Q: The target is a PIN domain-containing protein from Candidatus Methanosuratincola: MALSSDSRRLVILDTNILIYSASKPFNLESEMRQIGFTQIVVPSFVLDELQCIGRGADKRGRFARLAIRIAQGFIRLDAHVEGSDVDEKILRLAKEKRCAVATADSALRRRLISDGIRVLLLKDRRIIDATE

The starting binder is an antibody Fv: VH: EVQLQQSGAELVKPGASVKLSCKASGYTFKYQIMYWVKQRPGQGPEWIGEIITLIDEAKFNEKFKSKATLTVDKSSSTAYIQLSSLTSEDSAVYYCSSRDPSESISWAMAYWGQGTTLTVSS VL: DVVMTQTPKFLLVSAGDRVTITCKASQSVNQRLAWYQQKPGQSPKLLIYYASNRYTGVPDRFTGSGYGTDFTFTISAVQAEDLAVYFCQQYYSTPYTFGGGTKLEIK

Predicted complex (target, then binder):
């Protein structure tokens, strides 16, 4: 699927990739920019989900709070998108913006690919194009 | 348009506490990070700390950790800094600042309040 | 803490001159460096972020460069309205730290 020139540098982050990146010692912004993504977007509904997870006293809650801190370095989009869950909202937003999605979730990856959306996967502290 | 409107100048006595405010408009306040910066005349600014509005979580320059308390009120879109046990060394202009959430500027401080002058005199 | 050493402390130049200000970090801050302008009686304004990127609305006579520890800020042709104090600031690690400033005057 060919994206517009503006959307080629735009990527939406899901909740899972932000939590995963918070648990690893690397700079997500630098990694994304090195592979050509200069407009890194965190939707408001992802921030809200992170806040909810972050109320927990466990490790995942602590990583969610760190993920909210990491997200402050990116574009924060106050997005109102219909959907039954965050994954559906991400899918609809990515189609609207004609942009890539970065995720650590294989189930979301498969849904995105089936809809022709470019997928970036954070795996082992690297960003890979997981569309294939 | 984003605006950060700070409270008026304060004249206080040593040993007192003061609470300075910063009211934000033009963006969705609850998703922001708010910075506080101290500047004495003829000197470069000093970063006091930051507070992440969504989770009410503050981080401080160690130098100010026992001096400053950072809070937010999401319902009024207002950030606060409280300064305790004031001395003449606390006399400065205090700025709030924040990022431009629509730009890829990383942690850079794009929006600044007009500053609040604090004078601590005996 | 990362110490930012800014030189020179003061410049007196003529309109149209090229101005160069340097900022040296005590340890690497990669490209996480910003430049601010503070005109008399005003709050700082962001000019440059990520060492070399101009912020929205900033004239192209303002440029920045550098990586790691050595950074340069340049005004290619100074205008009277550029009278200000200029600060570098690293945002690589907390506490974020500023340079001591360069006062620019136009004769």
């Amino acid at each position: 699927m060919a994206l517009s020139s503006d959307s080629r540098r735009l990527v939406i982050l899901d909740t899972n990739i932000l939590i995963y990146s918070a648990s690893k010692p690397f700079n997500l912004e630098s990694e994304m920019r090195q592979i050509g993504f200069t407009q890194i977007v965190v939707p408001s509904f992802v921030l809200d989900e992170l806040q909810c997870i972050g109320r927990g006293a466990d490790k995942r809650g602590r990583f969610a709070r760190l993920a909210i801190r990491i997200a402050q370095g990116f574009i924060r989009l106050d997005a109102h998108v219909e959907g039954s869950d965050v994954d559906e909202k991400i899918l609809r937003l990515a189609k609207e913006k004609r942009c890539a999605v970065a995720t650590a979730d294989s189930a979301l990856r498969r849904r995105l690919i089936s809809d022709g959306i470019r997928v970036l996967l954070l795996k082992d502290r690297r960003i890979i194009d997981a569309t294939e | 348009e984003v605006q950060l409107q700070q409270s008026g100048a304060e004249l206080v006595k040593p040993g007192a506490s003061v609470k300075l405010s910063c009211k934000a408009s033009g963006y969705t306040f609850k998703y922001q990070i708010m910075y506080w910066v101290k500047q004495r005349p003829g000197q470069g600014p000093e970063w006091i700390g930051e507070i992440i509005t969504l989770i009410d979580e503050a981080k401080f320059n160690e130098k100010f950790k026992s001096k400053a308390t950072l809070t937010v009120d999401k319902s009024s879109s207002t950030a606060y800094i409280q300064l305790s046990s004031l001395t003449s060394e606390d006399s400065a202009v205090y700025y709030c600042s924040s990022r431009d959430p629509s730009e890829s500027i990383s942690w850079a401080m794009a929006y600044w309040g007009q500053g609040t002058t604090l004078t601590v005199s005996s | 803490d990362v110490v930012m050493t800014q030189t020179p402390k003061f410049l007196l130049v003529s309109a149209g001159d090229r101005v160069t200000i340097t900022c040296k970090a005590s340890q690497s801050v990669n490209q996480r460096l910003a430049w601010y302008q503070q005109k008399p009686g005003q709050s700082p304004k962001l000019l440059i972020y990520y060492a070399s990127n101009r912020y929205t609305g900033v004239p192209d006579r303002f440029t920045g460069s550098g990586y790691g520890t050595d950074f340069t800020f340049t005004i290619s042709a100074v205008q009277a309205e550029d009278l200000a104090v200029y600060f570098c600031q690293q945002y690589y690690s907390t506490p974020y730290t500023f340079g001591g400033g360069t006062k620019l005057e136009i004769k």

Where does it sit on the target?

A: The site spans helical residues, including E29, R33, D48, Q51 and much of R65 to G73, along with strand residues I40, I75 and R76 and nearby loops. Every structure and binding effect here is inferred by computation, not observed. Numbering runs sequentially along each chain. Binder residues carry VH or VL, and the others belong to the target.

Q: Can VH S104->L with VH S106->G be regarded as beneficial?

A: Yes, predicted binding improves, and this mutant becomes the incumbent. In CDR-H3, VH S104 hydrogen bonds to the T38 backbone, whereas leucine packs against R33, I40, F74 and I75. VH position 106 only grazes the target either way. Covering that largely hydrophobic patch is a plausible explanation, though the mutations are not separated.

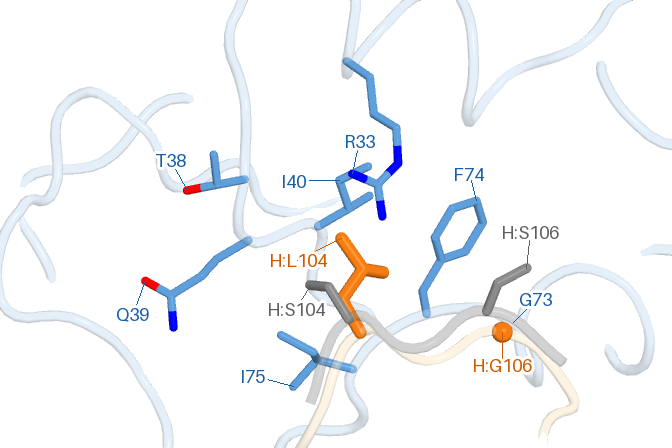
VH S104->L and VH S106->G near R33, I40, F74 and I75, with old side chains gray, new ones orange and target residues blue. Dashes in these pictures mark polar contacts in a single prediction; the text goes by what most predictions agree on, which may be fewer bonds.

Q: Is VH I33->N bad news for binding?

A: Yes, very bad news in the prediction. In CDR-H1, VH I33 packs against Q72 and hydrogen bonds to it through the backbone. Asparagine bonds to R76 instead, the pose shifts, and VH Y31 loses contacts with Q72 and R76. The isoleucine may help seat the loop.

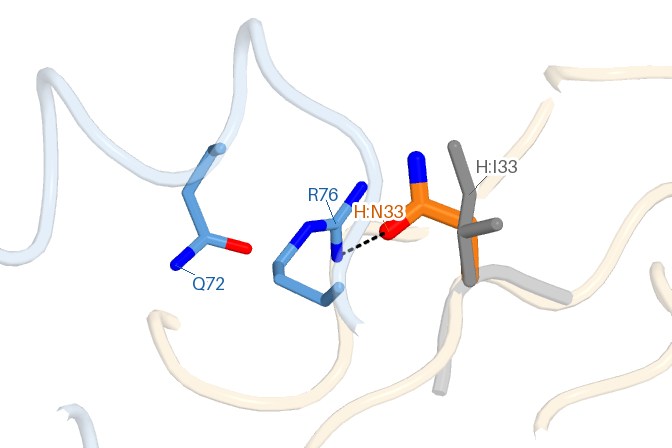
VH I33->N beside Q72 and R76, with the old binder laid onto the new pose.

Q: If the incumbent acquires VL Y96->I, which way does binding move?

A: Sharply downward, by prediction. The CDR-L3 tyrosine hydrogen bonds to R69, while isoleucine has no hydroxyl and makes no lasting target contact. A backbone bond from VH T28 to R76 also goes. Polar support for R69 seems to matter.

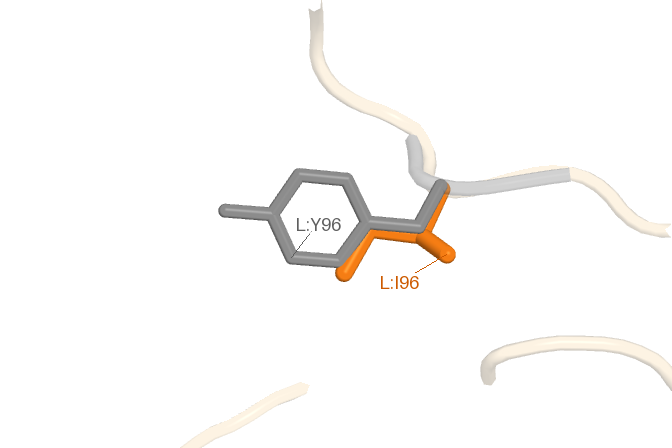
VL Y96->I, with the old binder laid onto the new pose and no target residue near enough to draw.

Q: Rate VH R99->K: helps, hurts or neutral?

A: It helps predicted binding, and the lysine is carried forward. Both residues at this CDR-H3 position pack against Q72 and hydrogen bond to the backbones of Q72 and F74. A positive tip suits backbone carbonyls, but the unchanged contacts do not explain why lysine does better.

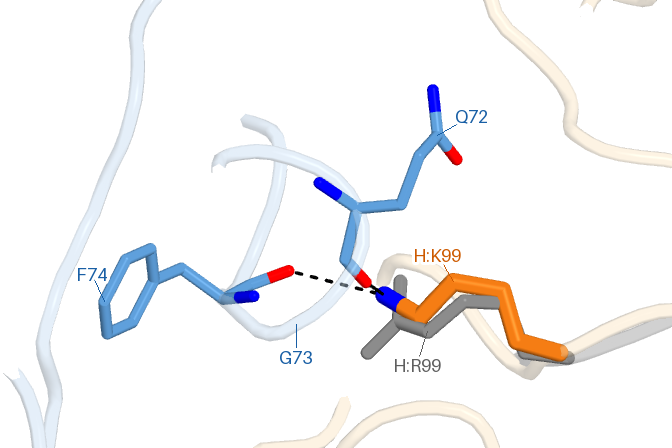
VH R99->K beside Q72, G73 and F74.

Q: Is binding gained or reduced with VH W107->F?

A: Neither; computed binding is about the same, so tryptophan stays. In CDR-H3, it hydrogen bonds to the R69 backbone and packs against I70, Q72 and G73. Phenylalanine lacks the ring NH and keeps only the packing on Q72 and G73, which apparently suffices.

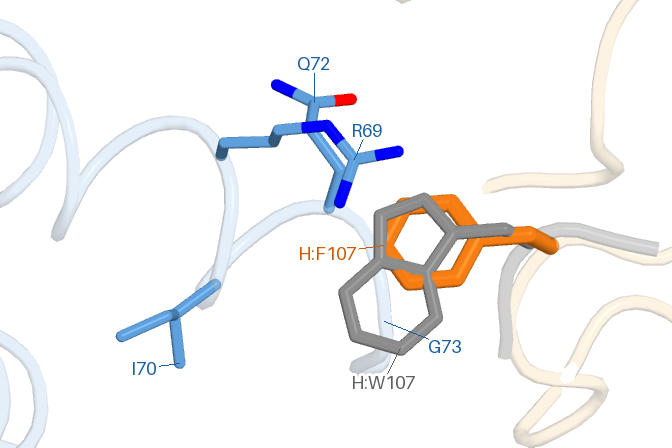
VH W107->F beside R69, I70, Q72 and G73.

Q: Does the binder benefit from VH I52->F with VH P101->T?

A: No, the pair is predicted to be highly detrimental. VH I52 in CDR-H2 rests against R69, while VH P101 in CDR-H3 packs on R76 and forms a backbone-to-backbone hydrogen bond with it. The mutant cannot be placed reliably, so its contacts are unknown. A bulky ring might crowd the helix, or losing proline might loosen the loop.

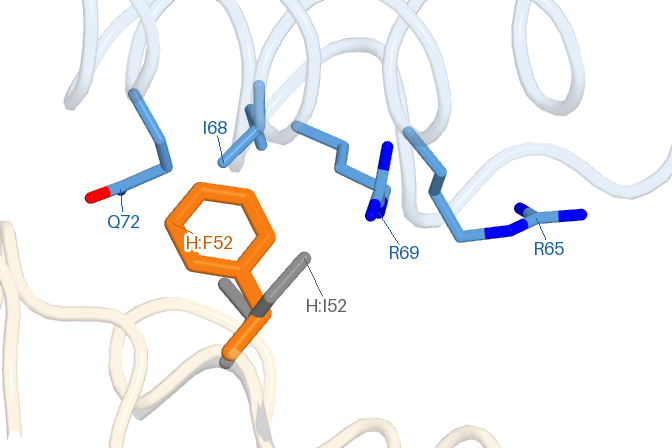
VH I52->F near R65, I68, R69 and Q72, with the mutant laid onto the earlier design's pose.

Q: Is VH S102->F with VH E103->R bad news?

A: No, it is good news for predicted binding, and both mutations enter the incumbent. In CDR-H3, VH S102 packs on M1 and VH E103 brushes I75. Their replacements only skim A2 and I75, which explains little. Elsewhere, VH E57 regains a salt bridge to R65 that the starting design has, and this may contribute.

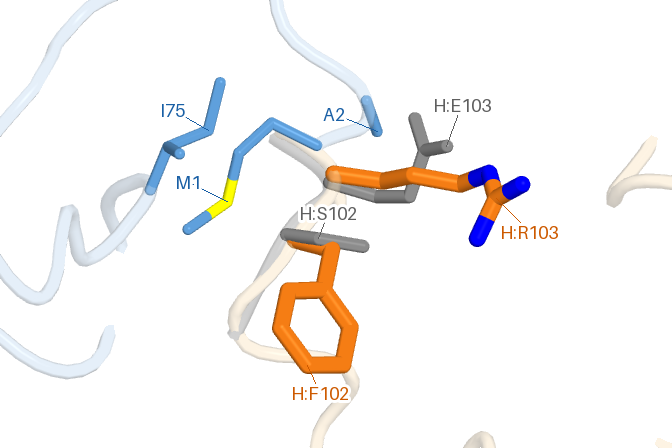
VH S102->F and VH E103->R near M1, A2 and I75.

Q: Suppose the incumbent takes VH E57->Y and VH L104->I. Where does binding go?

A: Downward, the prediction says. Tyrosine gives up the CDR-H2 salt bridge to R65 and finds no stable partner. Isoleucine keeps I40, F74 and I75 but loses R33. Hydrogen bonds from VH I33 to Q72, VH K99 to F74 and VH W107 to R69 also disappear. Either the lost charge or the altered branching could be responsible.

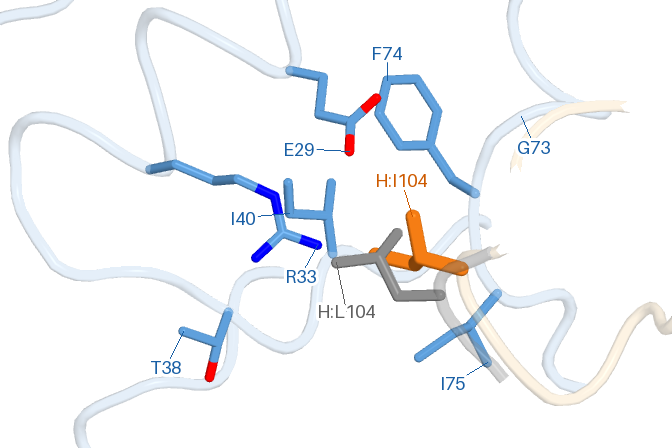
VH L104->I among E29, R33, T38, I40, G73, F74 and I75.

Q: Does VH F102->Y with VH L104->E help, hurt or do nothing?

A: It hurts modelled binding. Where phenylalanine makes only glancing contact, tyrosine hydrogen bonds to R76 and D78. Glutamate forms a salt bridge with R33, but gives up leucine's packing on I40 and F74 and lies close to the like-charged E29. The same bonds from VH I33, VH K99 and VH W107 vanish. The new polar contacts apparently fail to repay those losses.

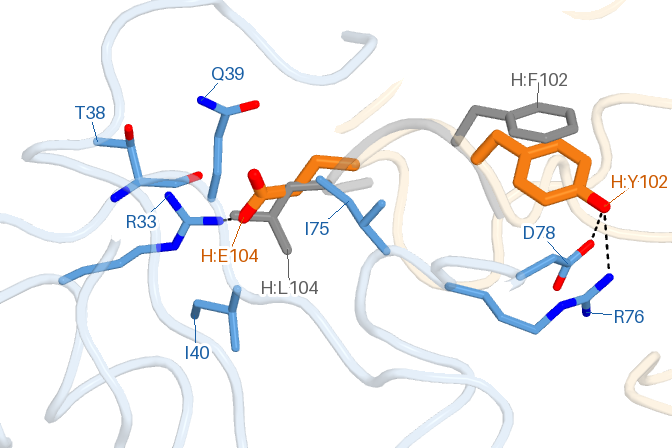
VH L104->E and VH F102->Y near R33, I40, I75, R76 and D78.

Q: Does VH L54->Y gain or reduce binding?

A: It greatly reduces predicted binding. This CDR-H2 leucine packs against L47 and Q51. Tyrosine retains the backbone hydrogen bond to Q51 but loses the packing, suggesting that a long, flat ring fits this helix surface poorly.

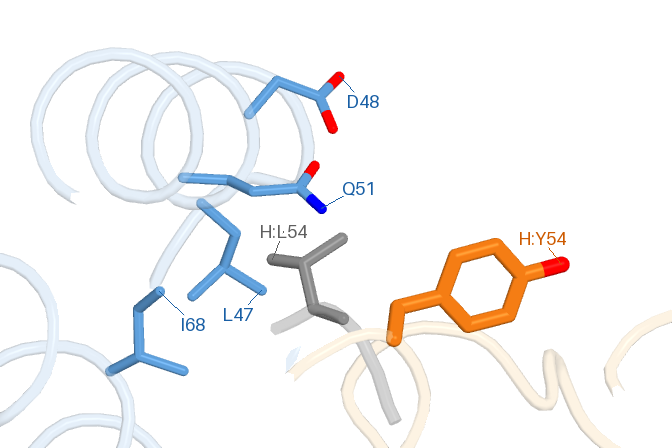
VH L54->Y beside L47, D48, Q51 and I68.

Q: Can VH I52->M be counted as beneficial?

A: No, it is computed to be inconsequential, and isoleucine remains. Methionine keeps the packing on R69 and adds I68, while VH W107 also packs on R69. A flexible hydrophobic chain seems to be accommodated here without any clear reward.

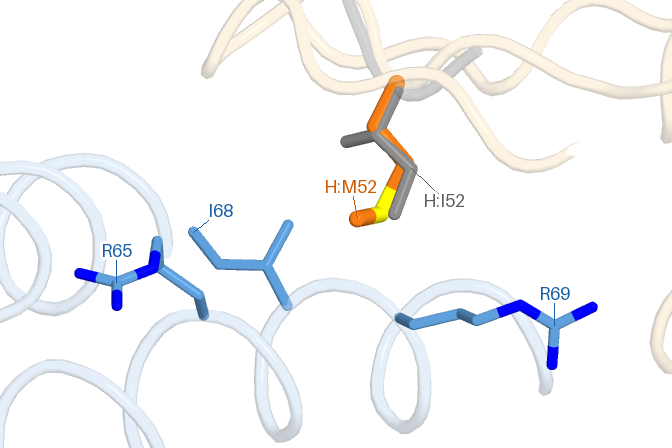
VH I52->M beside R65, I68 and R69.

Q: Is VH K99->T with VL Y50->H bad news?

A: Neither good nor bad in the prediction, so the incumbent stands. Threonine keeps the bond to the Q72 backbone and adds one to R76, but drops the F74 bond and the Q72 packing. In CDR-L2, histidine preserves tyrosine's hydrogen bond to E29 without its packing on E29 and R33. The changes may each be mild, or they may cancel.

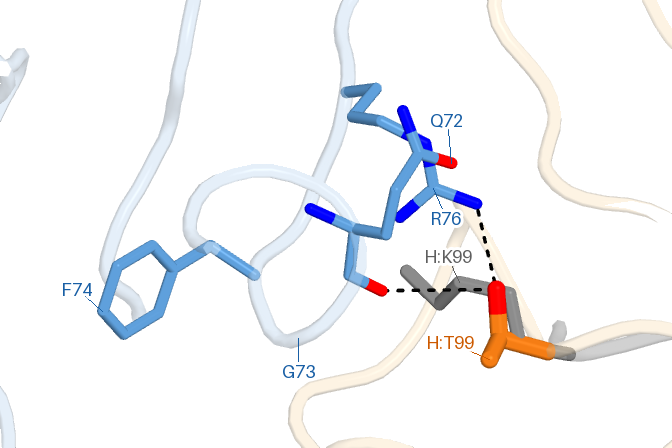
VH K99->T near Q72, G73, F74 and R76.

Q: If the incumbent acquires VL Y50->S, which way does binding move?

A: Probably nowhere; the prediction stays flat and tyrosine is retained. Little serine makes no persistent contact in place of the ring's interactions with E29 and R33, and the salt bridge from VL R32 to E29 goes too. This part of the interface appears to contribute little.

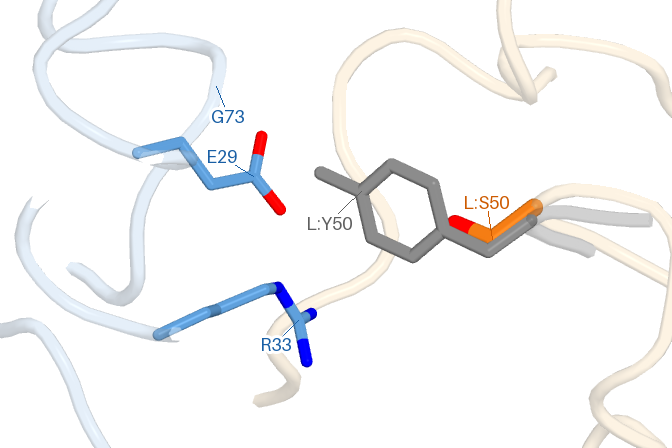
VL Y50->S near E29, R33 and G73.

Q: Rate VH F102->Y alone: helps, hurts or neutral?

A: Neutral for predicted binding, so phenylalanine stays. Tyrosine again replaces faint contact with A2 and I75 by hydrogen bonds to R76 and D78 and packing on D78. Such bonds may merely replace bonds to water. This result points to VH L104->E as the likely cause of the earlier pair's decline.

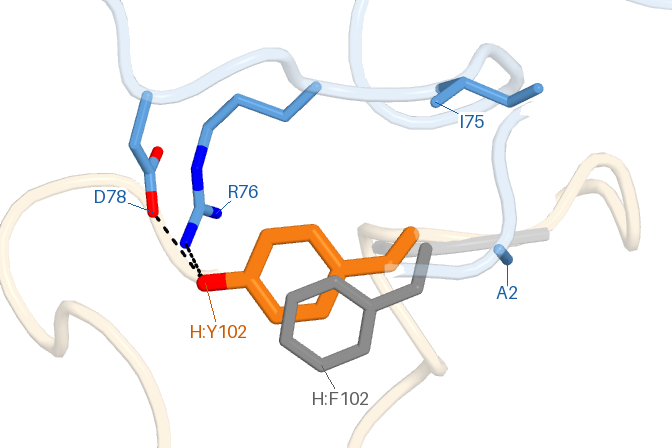
VH F102->Y near A2, I75, R76 and D78.

Q: Is binding gained or reduced with VH I33->Y and VL R32->N?

A: Reduced, by a wide predicted margin. Tyrosine still packs on Q72 and adds a hydrogen bond to R69, but loses isoleucine's backbone bond to Q72. VH K99 loses its F74 bond and sits near the positive R76. In CDR-L1, asparagine forfeits the salt bridge to E29. That bridge also disappears with VL Y50->S at no evident cost, so suspicion falls on the tyrosine, without proof.

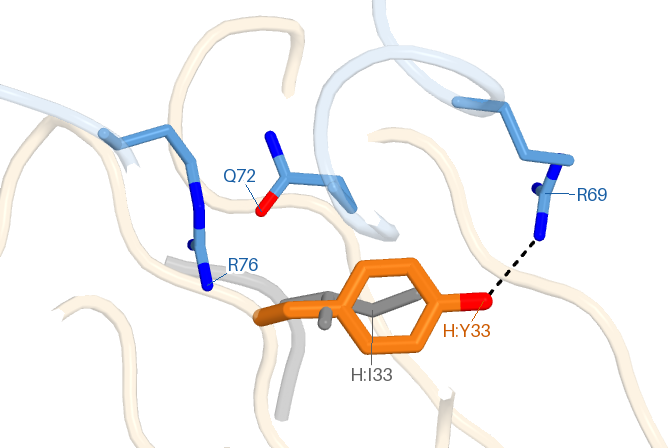
VH I33->Y beside R69, Q72 and R76.

Q: Are VH I52->L and VL R32->Y together beneficial?

A: No, they make little predicted difference, and neither is kept. Leucine extends the packing from R69 to I68 and Q72. Tyrosine trades the E29 salt bridge for packing on E29 and hydrogen bonds to N27 and E29. As with VH I52->M, touching more of the target does not necessarily improve the design.

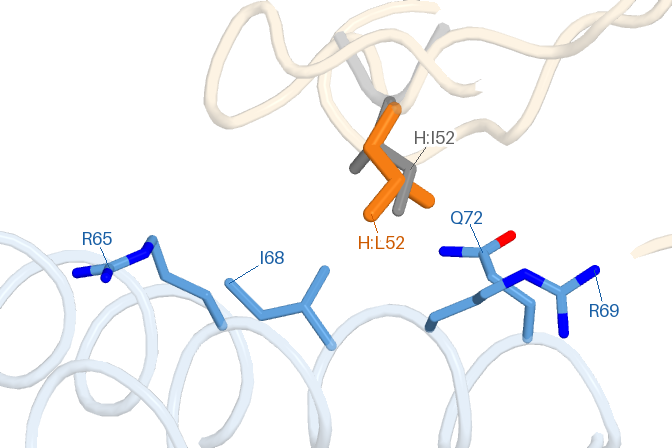
VH I52->L beside R65, I68, R69 and Q72.

Q: Is VH I33->N bad news on the present incumbent?

A: Yes, predicted binding falls steeply here too. Asparagine now hydrogen bonds to Q72, but isoleucine's packing is gone, the pose shifts, and VH Y31 again loses its contacts with Q72 and R76. The same outcome in both backgrounds suggests that a polar bond cannot replace this nonpolar fit.

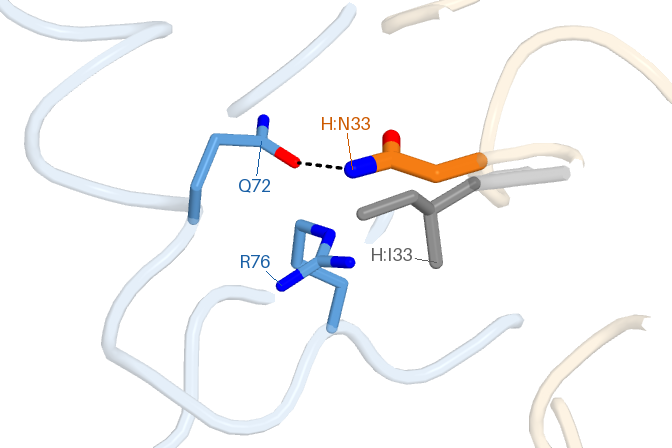
VH I33->N near Q72 and R76, with the old binder laid onto the new pose.

Q: Which design comes out best overall?

A: The one carrying VH R99->K, VH S102->F, VH E103->R, VH S104->L and VH S106->G, all in CDR-H3. Its predicted binding is far better than the starting design's, and its interface is modelled with confidence.

Its sequence is: VH: EVQLQQSGAELVKPGASVKLSCKASGYTFKYQIMYWVKQRPGQGPEWIGEIITLIDEAKFNEKFKSKATLTVDKSSSTAYIQLSSLTSEDSAVYYCSSKDPFRLIGWAMAYWGQGTTLTVSS VL: DVVMTQTPKFLLVSAGDRVTITCKASQSVNQRLAWYQQKPGQSPKLLIYYASNRYTGVPDRFTGSGYGTDFTFTISAVQAEDLAVYFCQQYYSTPYTFGGGTKLEIK

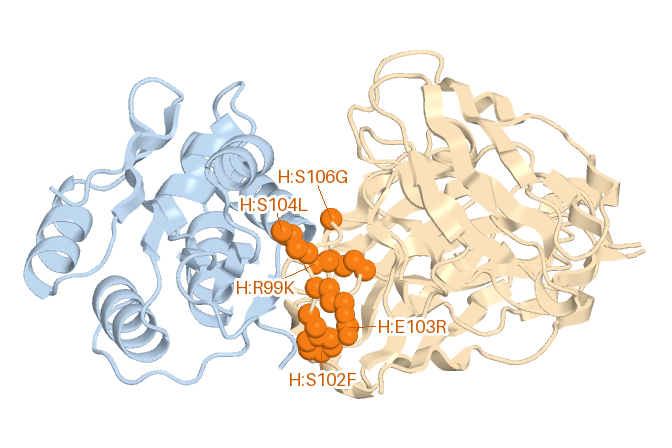
The whole final complex, with the target pale blue, the binder pale orange and side chains that differ from the start as orange spheres.

Q: What does this target want from a binder?

A: The predictions favor aliphatic side chains at VH I33 against Q72 and VH L54 against L47 and Q51, and a tyrosine at VL Y96 to hydrogen bond with R69. They prefer lysine to arginine at VH position 99, facing the Q72 and F74 backbones. On evidence from paired mutations, they also favor leucine at VH position 104, over R33, I40, F74 and I75, and keeping VH E57 opposite R65 and VH P101 against R76.

VH K30, VH Y31 and VH E50 maintain contacts with D48 or R69, though their importance is untested. There is more freedom at VH position 52 for methionine or leucine, at VH positions 102 and 107 for the alternative rings tried, and where VL meets E29.

The predictions disfavor asparagine at VH position 33, tyrosine at VH position 54, isoleucine at VL position 96 and, probably, tyrosine at VH position 33 and glutamate at VH position 104. Above all, they argue against trading close nonpolar packing in the heart of the interface for an extra hydrogen bond or salt bridge.